# Designing a minibinder for a glutaredoxin-like protein

The target, a glutaredoxin-like protein from Actinomycetota: MAANEIEFYWRPGCPFCAMLRDDVERSGLPFTDVNIWEEPEAAARVRSVADGNETVPTVFVGEHALVNPSIGELTALVRAEAPELLPGN

The starting binder, 90 residues long: SKSKEEIFKEAREEIMAEFKERLEAMEEPSEEDAQELWIEIVMPKVKKIMAENPGVTESDIHKDFEENGMDKRRRKLAKEIIDRKRKLRQ

Structure prediction before any mutation:
Amino acid sequence: MAANEIEFYWRPGCPFCAMLRDDVERSGLPFTDVNIWEEPEAAARVRSVADGNETVPTVFVGEHALVNPSIGELTALVRAEAPELLPGN
Amino acid sequence: SKSKEEIFKEAREEIMAEFKERLEAMEEPSEEDAQELWIEIVMPKVKKIMAENPGVTESDIHKDFEENGMDKRRRKLAKEIIDRKRKLRQ
Repeated sequence: MAANEIEFYWRPGCPFCAMLRDDVERSGLPFTDVNIWEEPEAAARVRSVADGNETVPTVFVGEHALVNPSIGELTALVRAEAPELLPGN
Repeated sequence: SKSKEEIFKEAREEIMAEFKERLEAMEEPSEEDAQELWIEIVMPKVKKIMAENPGVTESDIHKDFEENGMDKRRRKLAKEIIDRKRKLRQ
């Protein structure tokens, strides 16, 4: 079983990516960045969950994908599927 | 009152006009400068739209911008401006 983690898929010059990243950082959720313009396989992964589009931001919690989520939607998914990632306070 | 379509159309037009004006004012803009400027312009506009129109979500605006090719428009305009300024400095 792969370890649950939050992966934040983004690209340079994406305002909506910047907005969600700010929210994620303020929430204290741990995450790693994946720049889809630097990694062709990452762009393909986004296309596989976004109806063939490279829609970003797209967030993976383990294998669960959220396309352009709110921070509330992301937090709810983490609580449901990877509560160990929630900050202590 | 304005429909969502009118709100989004006005926002798109205002964003493109401000982007053009401010990028033109830069002496030697790079593509990275254009990317940063775009975020600086778009982010507060999106927040303002949501604040002024409680029924409008960030997702609504994102979808409208994707459907109207806003990133493609930004890249094309930025390239035109950057390339022209590069030629003038040769």

The site centered on the target's Pro15, Phe16, Ala18 and Met19, a largely nonpolar stretch of helix, bordered by loops carrying Arg11 to Cys14, Thr55, Val56 and Asn68. The binder's second helix lay along Pro12 to Met19, its third met Phe16 and the loops at Thr55 and Asn68, and its fourth reached Arg11.

All structures and binding effects described here come from computational prediction, not from measurement. Each trial made substitutions in the best binder so far, called the parent.

Trial 1. Ile39 to Ala, Met43 to Leu and Glu66 to Gln together underperformed badly in silico. In the parent's second helix, Ile39 had covered the target's Gly13, Cys14 and Pro15, and Met43 had met Ala18 and Met19. Glu66, in the third helix, had hydrogen-bonded to the target's Thr55. The variant could not be placed reliably. Alanine may have left a hollow, but any of the substitutions could have contributed.

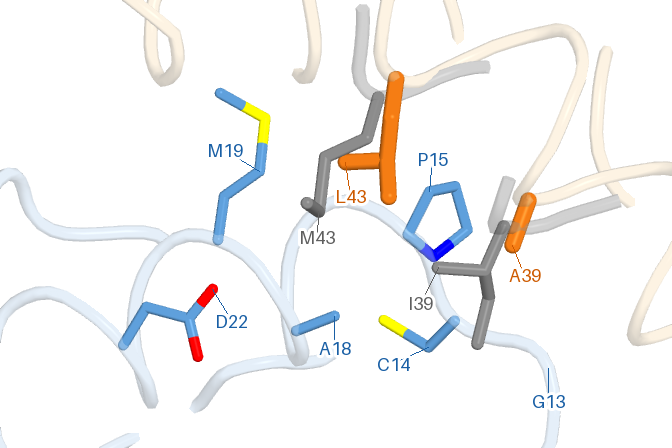
Met43 to Leu and Ile39 to Ala near the target's Gly13 to Pro15, Ala18 and Met19, with old side chains gray, new ones orange and target residues blue. These views use one predicted model apiece and draw its polar contacts as dashes; the discussion ignores those that don't recur across predictions.

Trial 2. Met43 to Lys was superior by the score and became the parent. Methionine had rested against the target's Ala18 and Met19, whereas lysine kept the Met19 contact and formed a salt bridge with Asp22. Lysine probably suited this edge of the patch because its hydrocarbon stem can lie on a nonpolar surface while its charged tip reaches an acid.

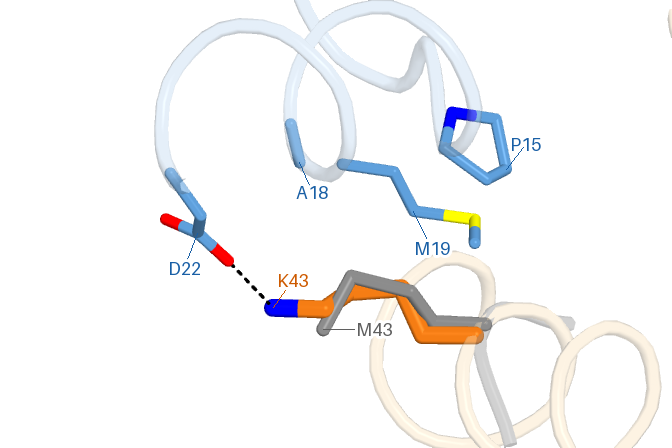
Met43 to Lys beside the target's Ala18, Met19 and Asp22.

Trial 3. Ile39 to Leu, His62 to Gln and Glu66 to Asp ranked far lower. Leucine kept isoleucine's contacts and added the target's Ala18. In the third helix, Gln62 stayed against the target's Phe16 and bonded to the Val56 backbone, but lost histidine's packing and hydrogen bond with Asn68. The shorter Asp66 gave up an already faint touch on Thr55. These losses may have mattered, though no substitution was isolated.

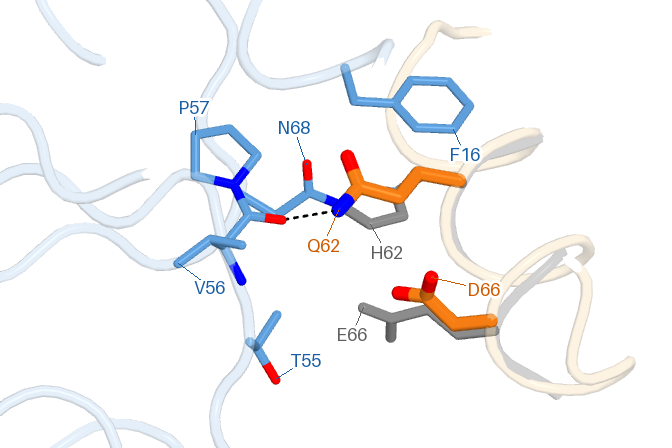
His62 to Gln and Glu66 to Asp near the target's Phe16, Thr55, Val56 and Asn68.

Trial 4. Val46 to Glu was predicted to be severely damaging. This second-helix valine had sat against the target's Phe16 and Met19, and without it no dependable binding arrangement emerged. The likely cause was the cost of burying a carboxylate against two nonpolar side chains that offer no compensating charge.

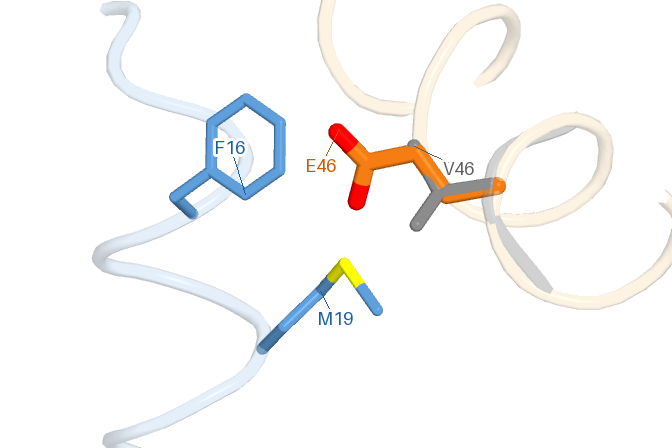
Val46 to Glu by the target's Phe16 and Met19, with the variant laid onto the earlier design's pose.

Trial 5. Ile39 to Tyr with Met50 to Leu was inferior by the score. The binder docked differently: position 39 left the target's Gly13 to Pro15 for Met19, Leu20, Asp23, Ser70 and Ile71, with a hydrogen bond to Asp23. Position 50, also in the second helix, lost its marginal contact with Met19. The aromatic ring may have been too large for isoleucine's old seat.

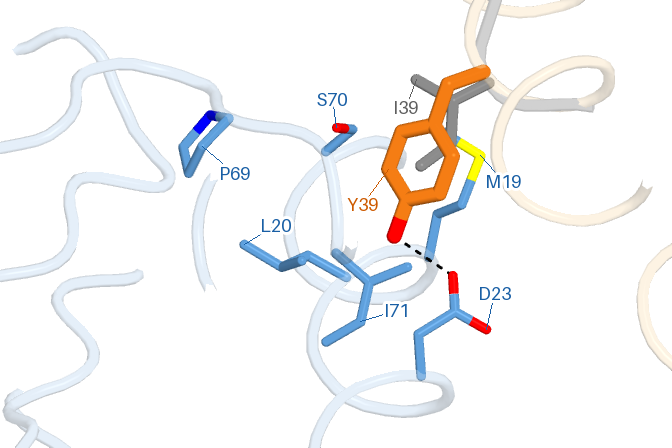
Ile39 to Tyr among the target's Met19, Leu20, Asp23, Ser70 and Ile71, with the old binder laid onto the new pose.

Trial 6. Gln35 to Asp, Glu58 to Gln and Ile61 to Leu outperformed the parent in silico, and all were carried forward. In the third helix, Gln58 still met the target's Phe16 and Met19 but no longer held a negative charge near Asp23, and Leu61 packed against Phe16, which isoleucine had only grazed. Asp35, in the second helix, kept the target's Gly13 and let go of Pro12.

The binder's Arg74 and Arg75 also gained hydrogen bonds to the backbone of Gly13 and Pro12, respectively, although Arg75 came near the target's like-charged Arg11 and His62 lost its bond to Asn68. Less repulsion at position 58 and closer packing are plausible explanations, but the credit belongs to the set.

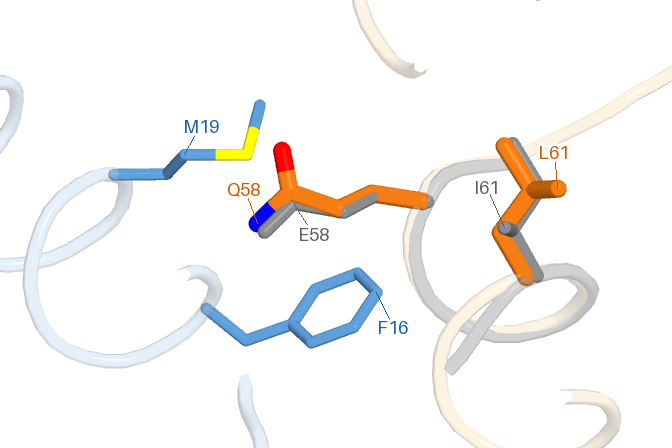
Glu58 to Gln and Ile61 to Leu beside the target's Phe16 and Met19.

Trial 7. Trp38 to His with Ile39 to Trp ranked much lower. These second-helix neighbors had both touched the target's Pro15, and the variant's position on the target was uncertain. Histidine offers proline a smaller, more polar face than tryptophan does, while Trp39 may have crowded the Gly13 loop.

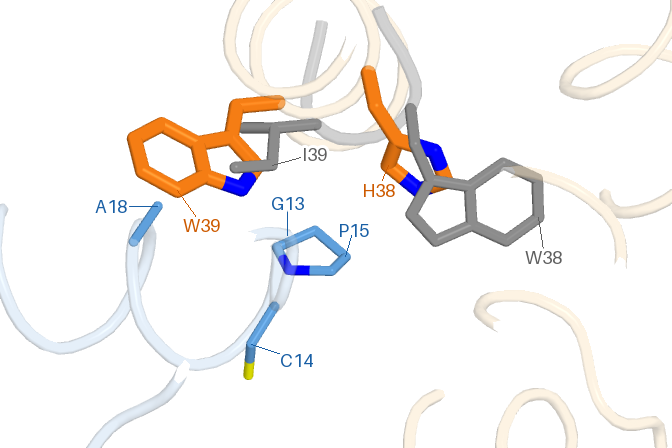
Ile39 to Trp and Trp38 to His near the target's Gly13, Cys14 and Pro15.

Trial 8. Ile39 to His with Glu66 to Asp was far inferior by the score. The parent had packed against the target's Gly13 to Pro15 and hydrogen-bonded to Thr55 through these positions, but the variant yielded no trustworthy complex. A polar ring may have fitted the first spot poorly, and aspartate may have been too short for the second.

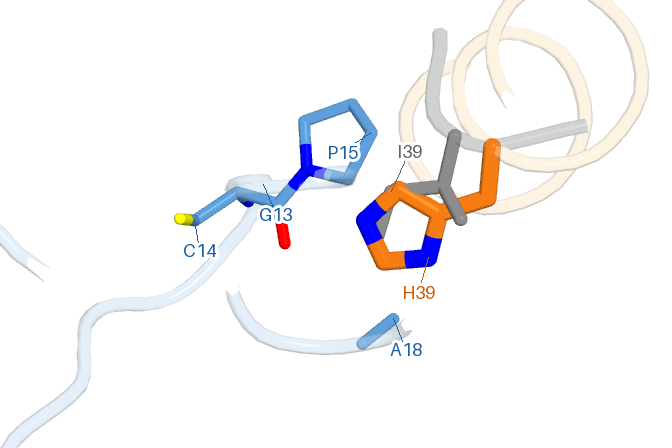
Ile39 to His by the target's Gly13, Cys14, Pro15 and Ala18.

Trial 9. Asp35 to Gln, Trp38 to Tyr and Lys43 to Pro underperformed by a wide margin in silico. Gln35 and Tyr38 retained contact with the target's Gly13 and Pro15, respectively. Pro43 touched Pro15 and Met19 but forfeited the Asp22 salt bridge, and the binder's Ile39 slipped off Cys14 and Pro15. Proline lacks the backbone hydrogen that a helix needs, so it may have distorted the second helix.

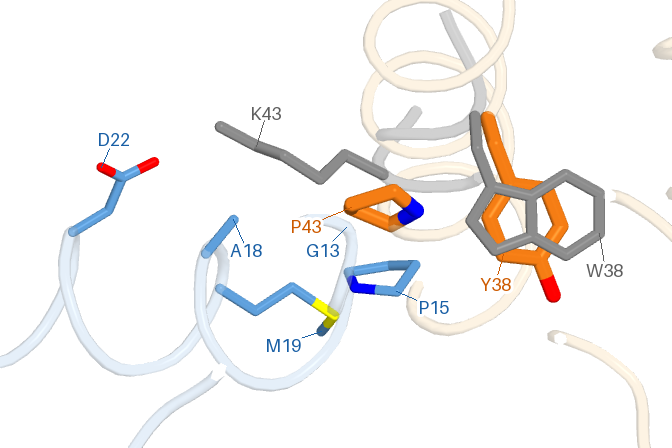
Lys43 to Pro and Trp38 to Tyr near the target's Pro15, Met19 and Asp22.

Trial 10. Val42 to Ile with Arg75 to Glu was predicted to be very damaging. Position 42, in the second helix, still met the target's Pro15. Arg75, in the fourth, had bonded to the target's Pro12 backbone and leaned on Trp37, whereas glutamate made no lasting contact, even with the oppositely charged Arg11. The binder's Arg74 and His62 lost their backbone bonds too, though His62 regained Asn68. Arginine's reach and hydrogen bonding may have outweighed its unfavorable charge.

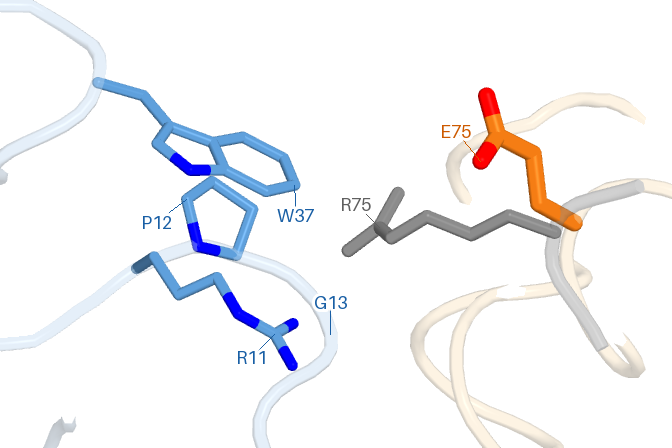
Arg75 to Glu near the target's Arg11, Pro12 and Trp37.

Trial 11. Ile39 to Val, Leu61 to Asp and Arg74 to Glu ranked far below the parent. No convincing complex was obtained. The substitutions shortened the side chain over the target's Gly13 to Pro15, put a charge where leucine had met Phe16, and removed the fourth-helix arginine that had bonded to the Gly13 backbone. Each was a plausible liability.

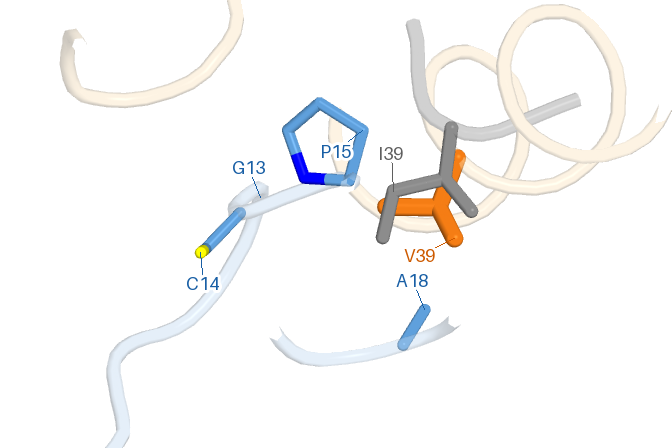
Ile39 to Val beside the target's Gly13, Cys14 and Pro15.

Trial 12. Phe65 to Tyr with Glu66 to His was predicted to be tolerated, with no clear gain, so the parent stayed. In the third helix, tyrosine preserved the aromatic contact with the target's Phe16 and added Pro15, while histidine merely brushed Thr55, to which glutamate had hydrogen-bonded. The binder's Arg74 also replaced Arg75 in bonding to the Pro12 backbone. Gains and losses may have canceled.

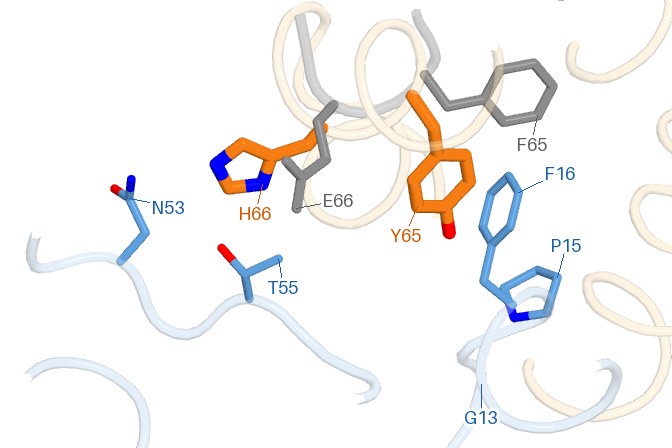
Phe65 to Tyr and Glu66 to His near the target's Pro15, Phe16 and Thr55.

Trial 13. The binder's Glu13 to Asp ranked level with the parent and was not kept. Neither residue made sustained contact with the target from this first-helix position, and the charge was unchanged, so there was presumably little to affect.

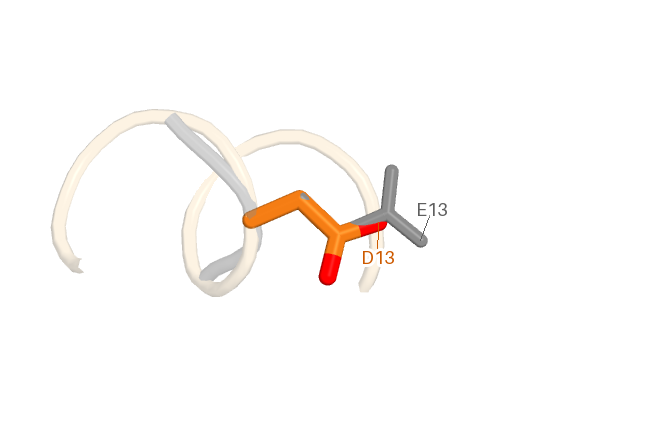
Glu13 to Asp in the binder, with no target residue close enough to draw.

Trial 14. Leu88 to Lys performed about the same in silico and was also left behind. This position, near the end of the fourth helix, lay outside the interface before and after, which probably explains why adding a charge mattered so little.

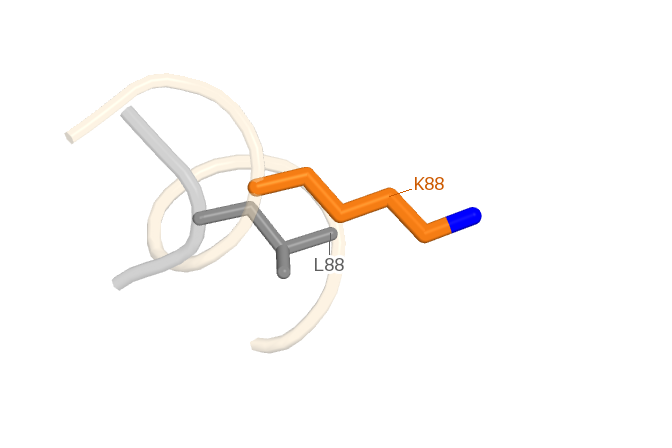
Leu88 to Lys, with no target residue near enough to show.

Trial 15. His62 to Lys was equivalent by the score, leaving the parent in place. Like histidine, lysine packed against the target's Phe16 and Asn68, but the Val56 backbone bond disappeared, as did the binder's Leu61 contact with Phe16. That hydrogen bond seemed dispensable here, perhaps because lysine still filled the space.

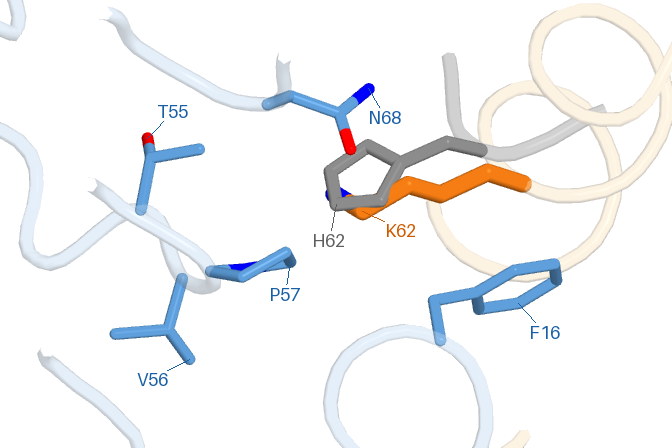
His62 to Lys among the target's Phe16, Val56 and Asn68.

Trial 16. Ser59 to Ala with Met70 to Phe was predicted to be advantageous, and the pair entered the parent. Position 59, in the third helix, only skimmed the target's Asn68 in either form, and position 70, in the fourth, had no persistent target contact. The contacts did not explain the gain. Alanine favors helices and phenylalanine might have improved internal packing, but both ideas are conjecture.

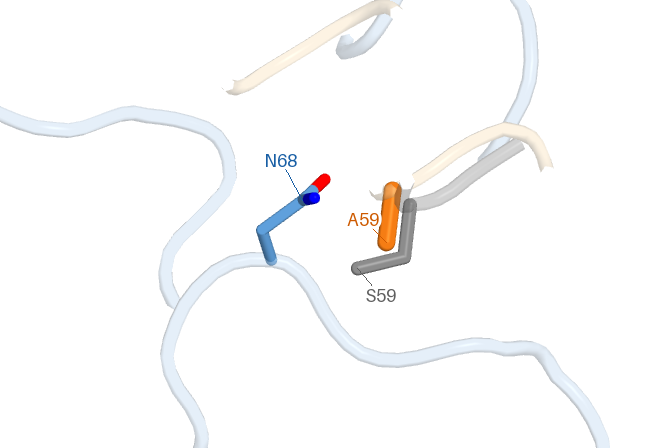
Ser59 to Ala near the target's Asn68.

Trial 17. Ile39 to Gln ranked lower. Glutamine still lay on the target's Gly13, Cys14 and Pro15, and even hydrogen-bonded to the backbone of the first two, but it lost the Ala18 contact that isoleucine made in this parent. The new bonds apparently did not repay the loss of isoleucine's nonpolar fit and the cost of stripping water from an amide.

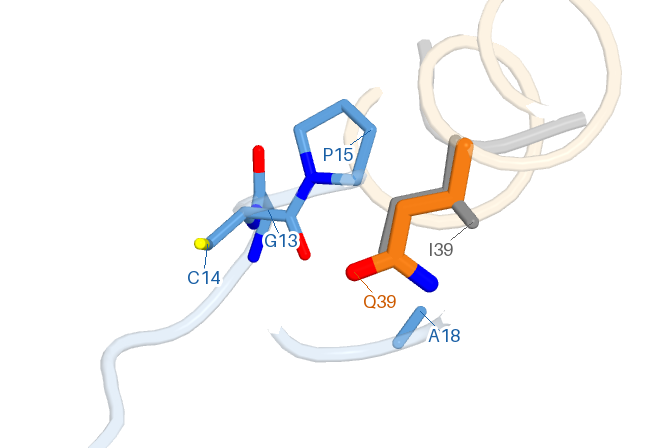
Ile39 to Gln beside the target's Gly13, Cys14, Pro15 and Ala18.

Trial 18. Asp35 to Gln with His62 to Lys underperformed in silico. Both positions kept their contacts, including the bond from position 62 to the target's Val56 backbone, yet the binder's Leu61 left Phe16 and its Glu66 left Thr55. Lys62 alone had been neutral, which casts suspicion on Gln35 or the combination, although that test used an earlier parent.

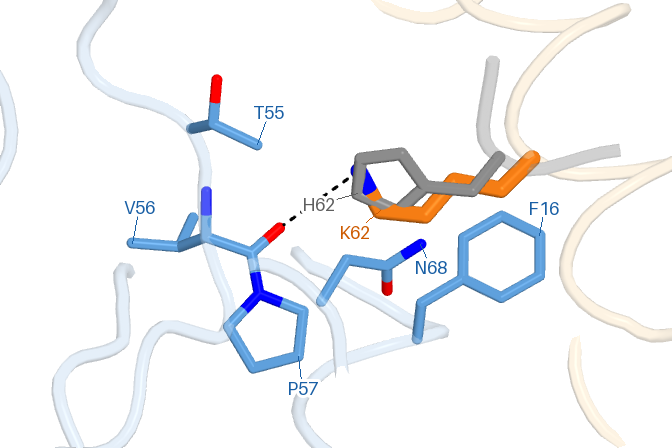
His62 to Lys near the target's Phe16, Thr55, Val56 and Asn68.

Trial 19. Ala59 to Met, Leu61 to Ile and Arg75 to Glu proved greatly inferior by the score. Met59 gained packing on the target's Val67 and Asn68, and Ile61 still met Phe16. The binder's Gln58 and His62 both bonded to Asn68, but Gln58 left Met19. Glu75 lost arginine's Pro12 backbone bond and scarcely reached Trp37. Both variants carrying Glu75 fell sharply, which implicates it, though it was never tested alone.

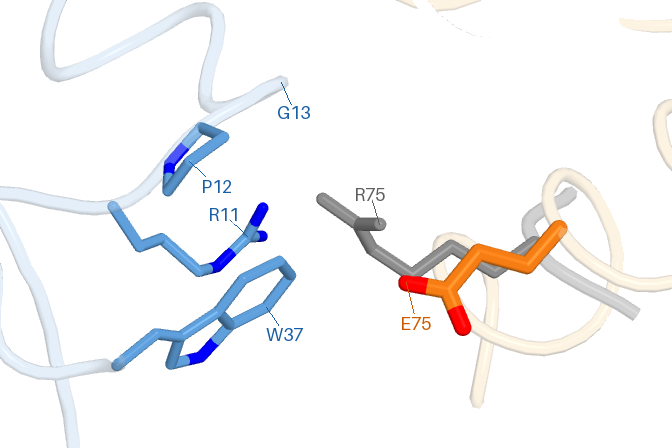
Arg75 to Glu beside the target's Arg11, Pro12, Gly13 and Trp37.

The best design overall came from trial 16. It carried Gln35 to Asp, Met43 to Lys, Glu58 to Gln, Ser59 to Ala, Ile61 to Leu and Met70 to Phe, ranked far higher than the start, and had a confidently predicted interface.

Its sequence: SKSKEEIFKEAREEIMAEFKERLEAMEEPSEEDADELWIEIVKPKVKKIMAENPGVTQADLHKDFEENGFDKRRRKLAKEIIDRKRKLRQ

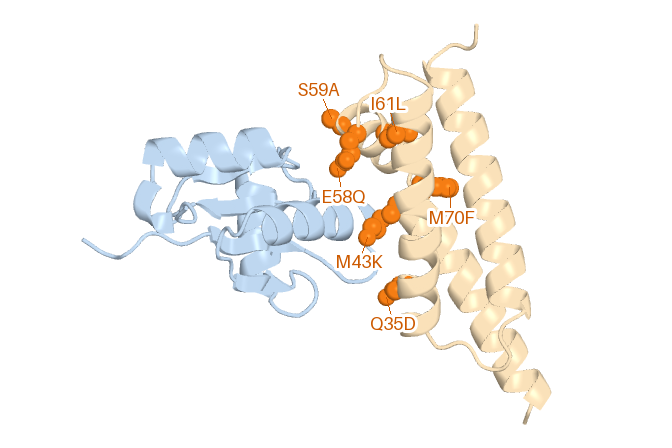
The final complex, with the target pale blue, the binder pale orange and side chains that differ from the start as orange spheres.

For this target, the predictions favor a nonpolar center on the binder. Trp38, Ile39 and Val42 covered the target's Pro15, while Val46, Leu61 and Phe65 gathered around Phe16. The clearest preferences were for an uncharged side chain such as valine at 46 and for isoleucine at 39, where every variant with a replacement ranked lower, although only glutamine was tried alone. Position 62 accepted histidine or, as a lone substitution, lysine against Phe16 and Asn68, and 65 accepted tyrosine alongside His66.

At the rim, the predictions favor polar residues matched to their neighbors. Lys43, pairing with the target's Asp22, had the most direct support. Neutral Gln58 near Asp23, Asp35 by Gly13, and Arg74 and Arg75 bonding to the Gly13 and Pro12 backbone were supported only by combined substitutions.

The predictions argue against burying an acid beside Phe16 and Met19 and, less directly, against rings at 39, proline within the second helix, and replacing those arginines with acids simply because the target's Arg11 is close.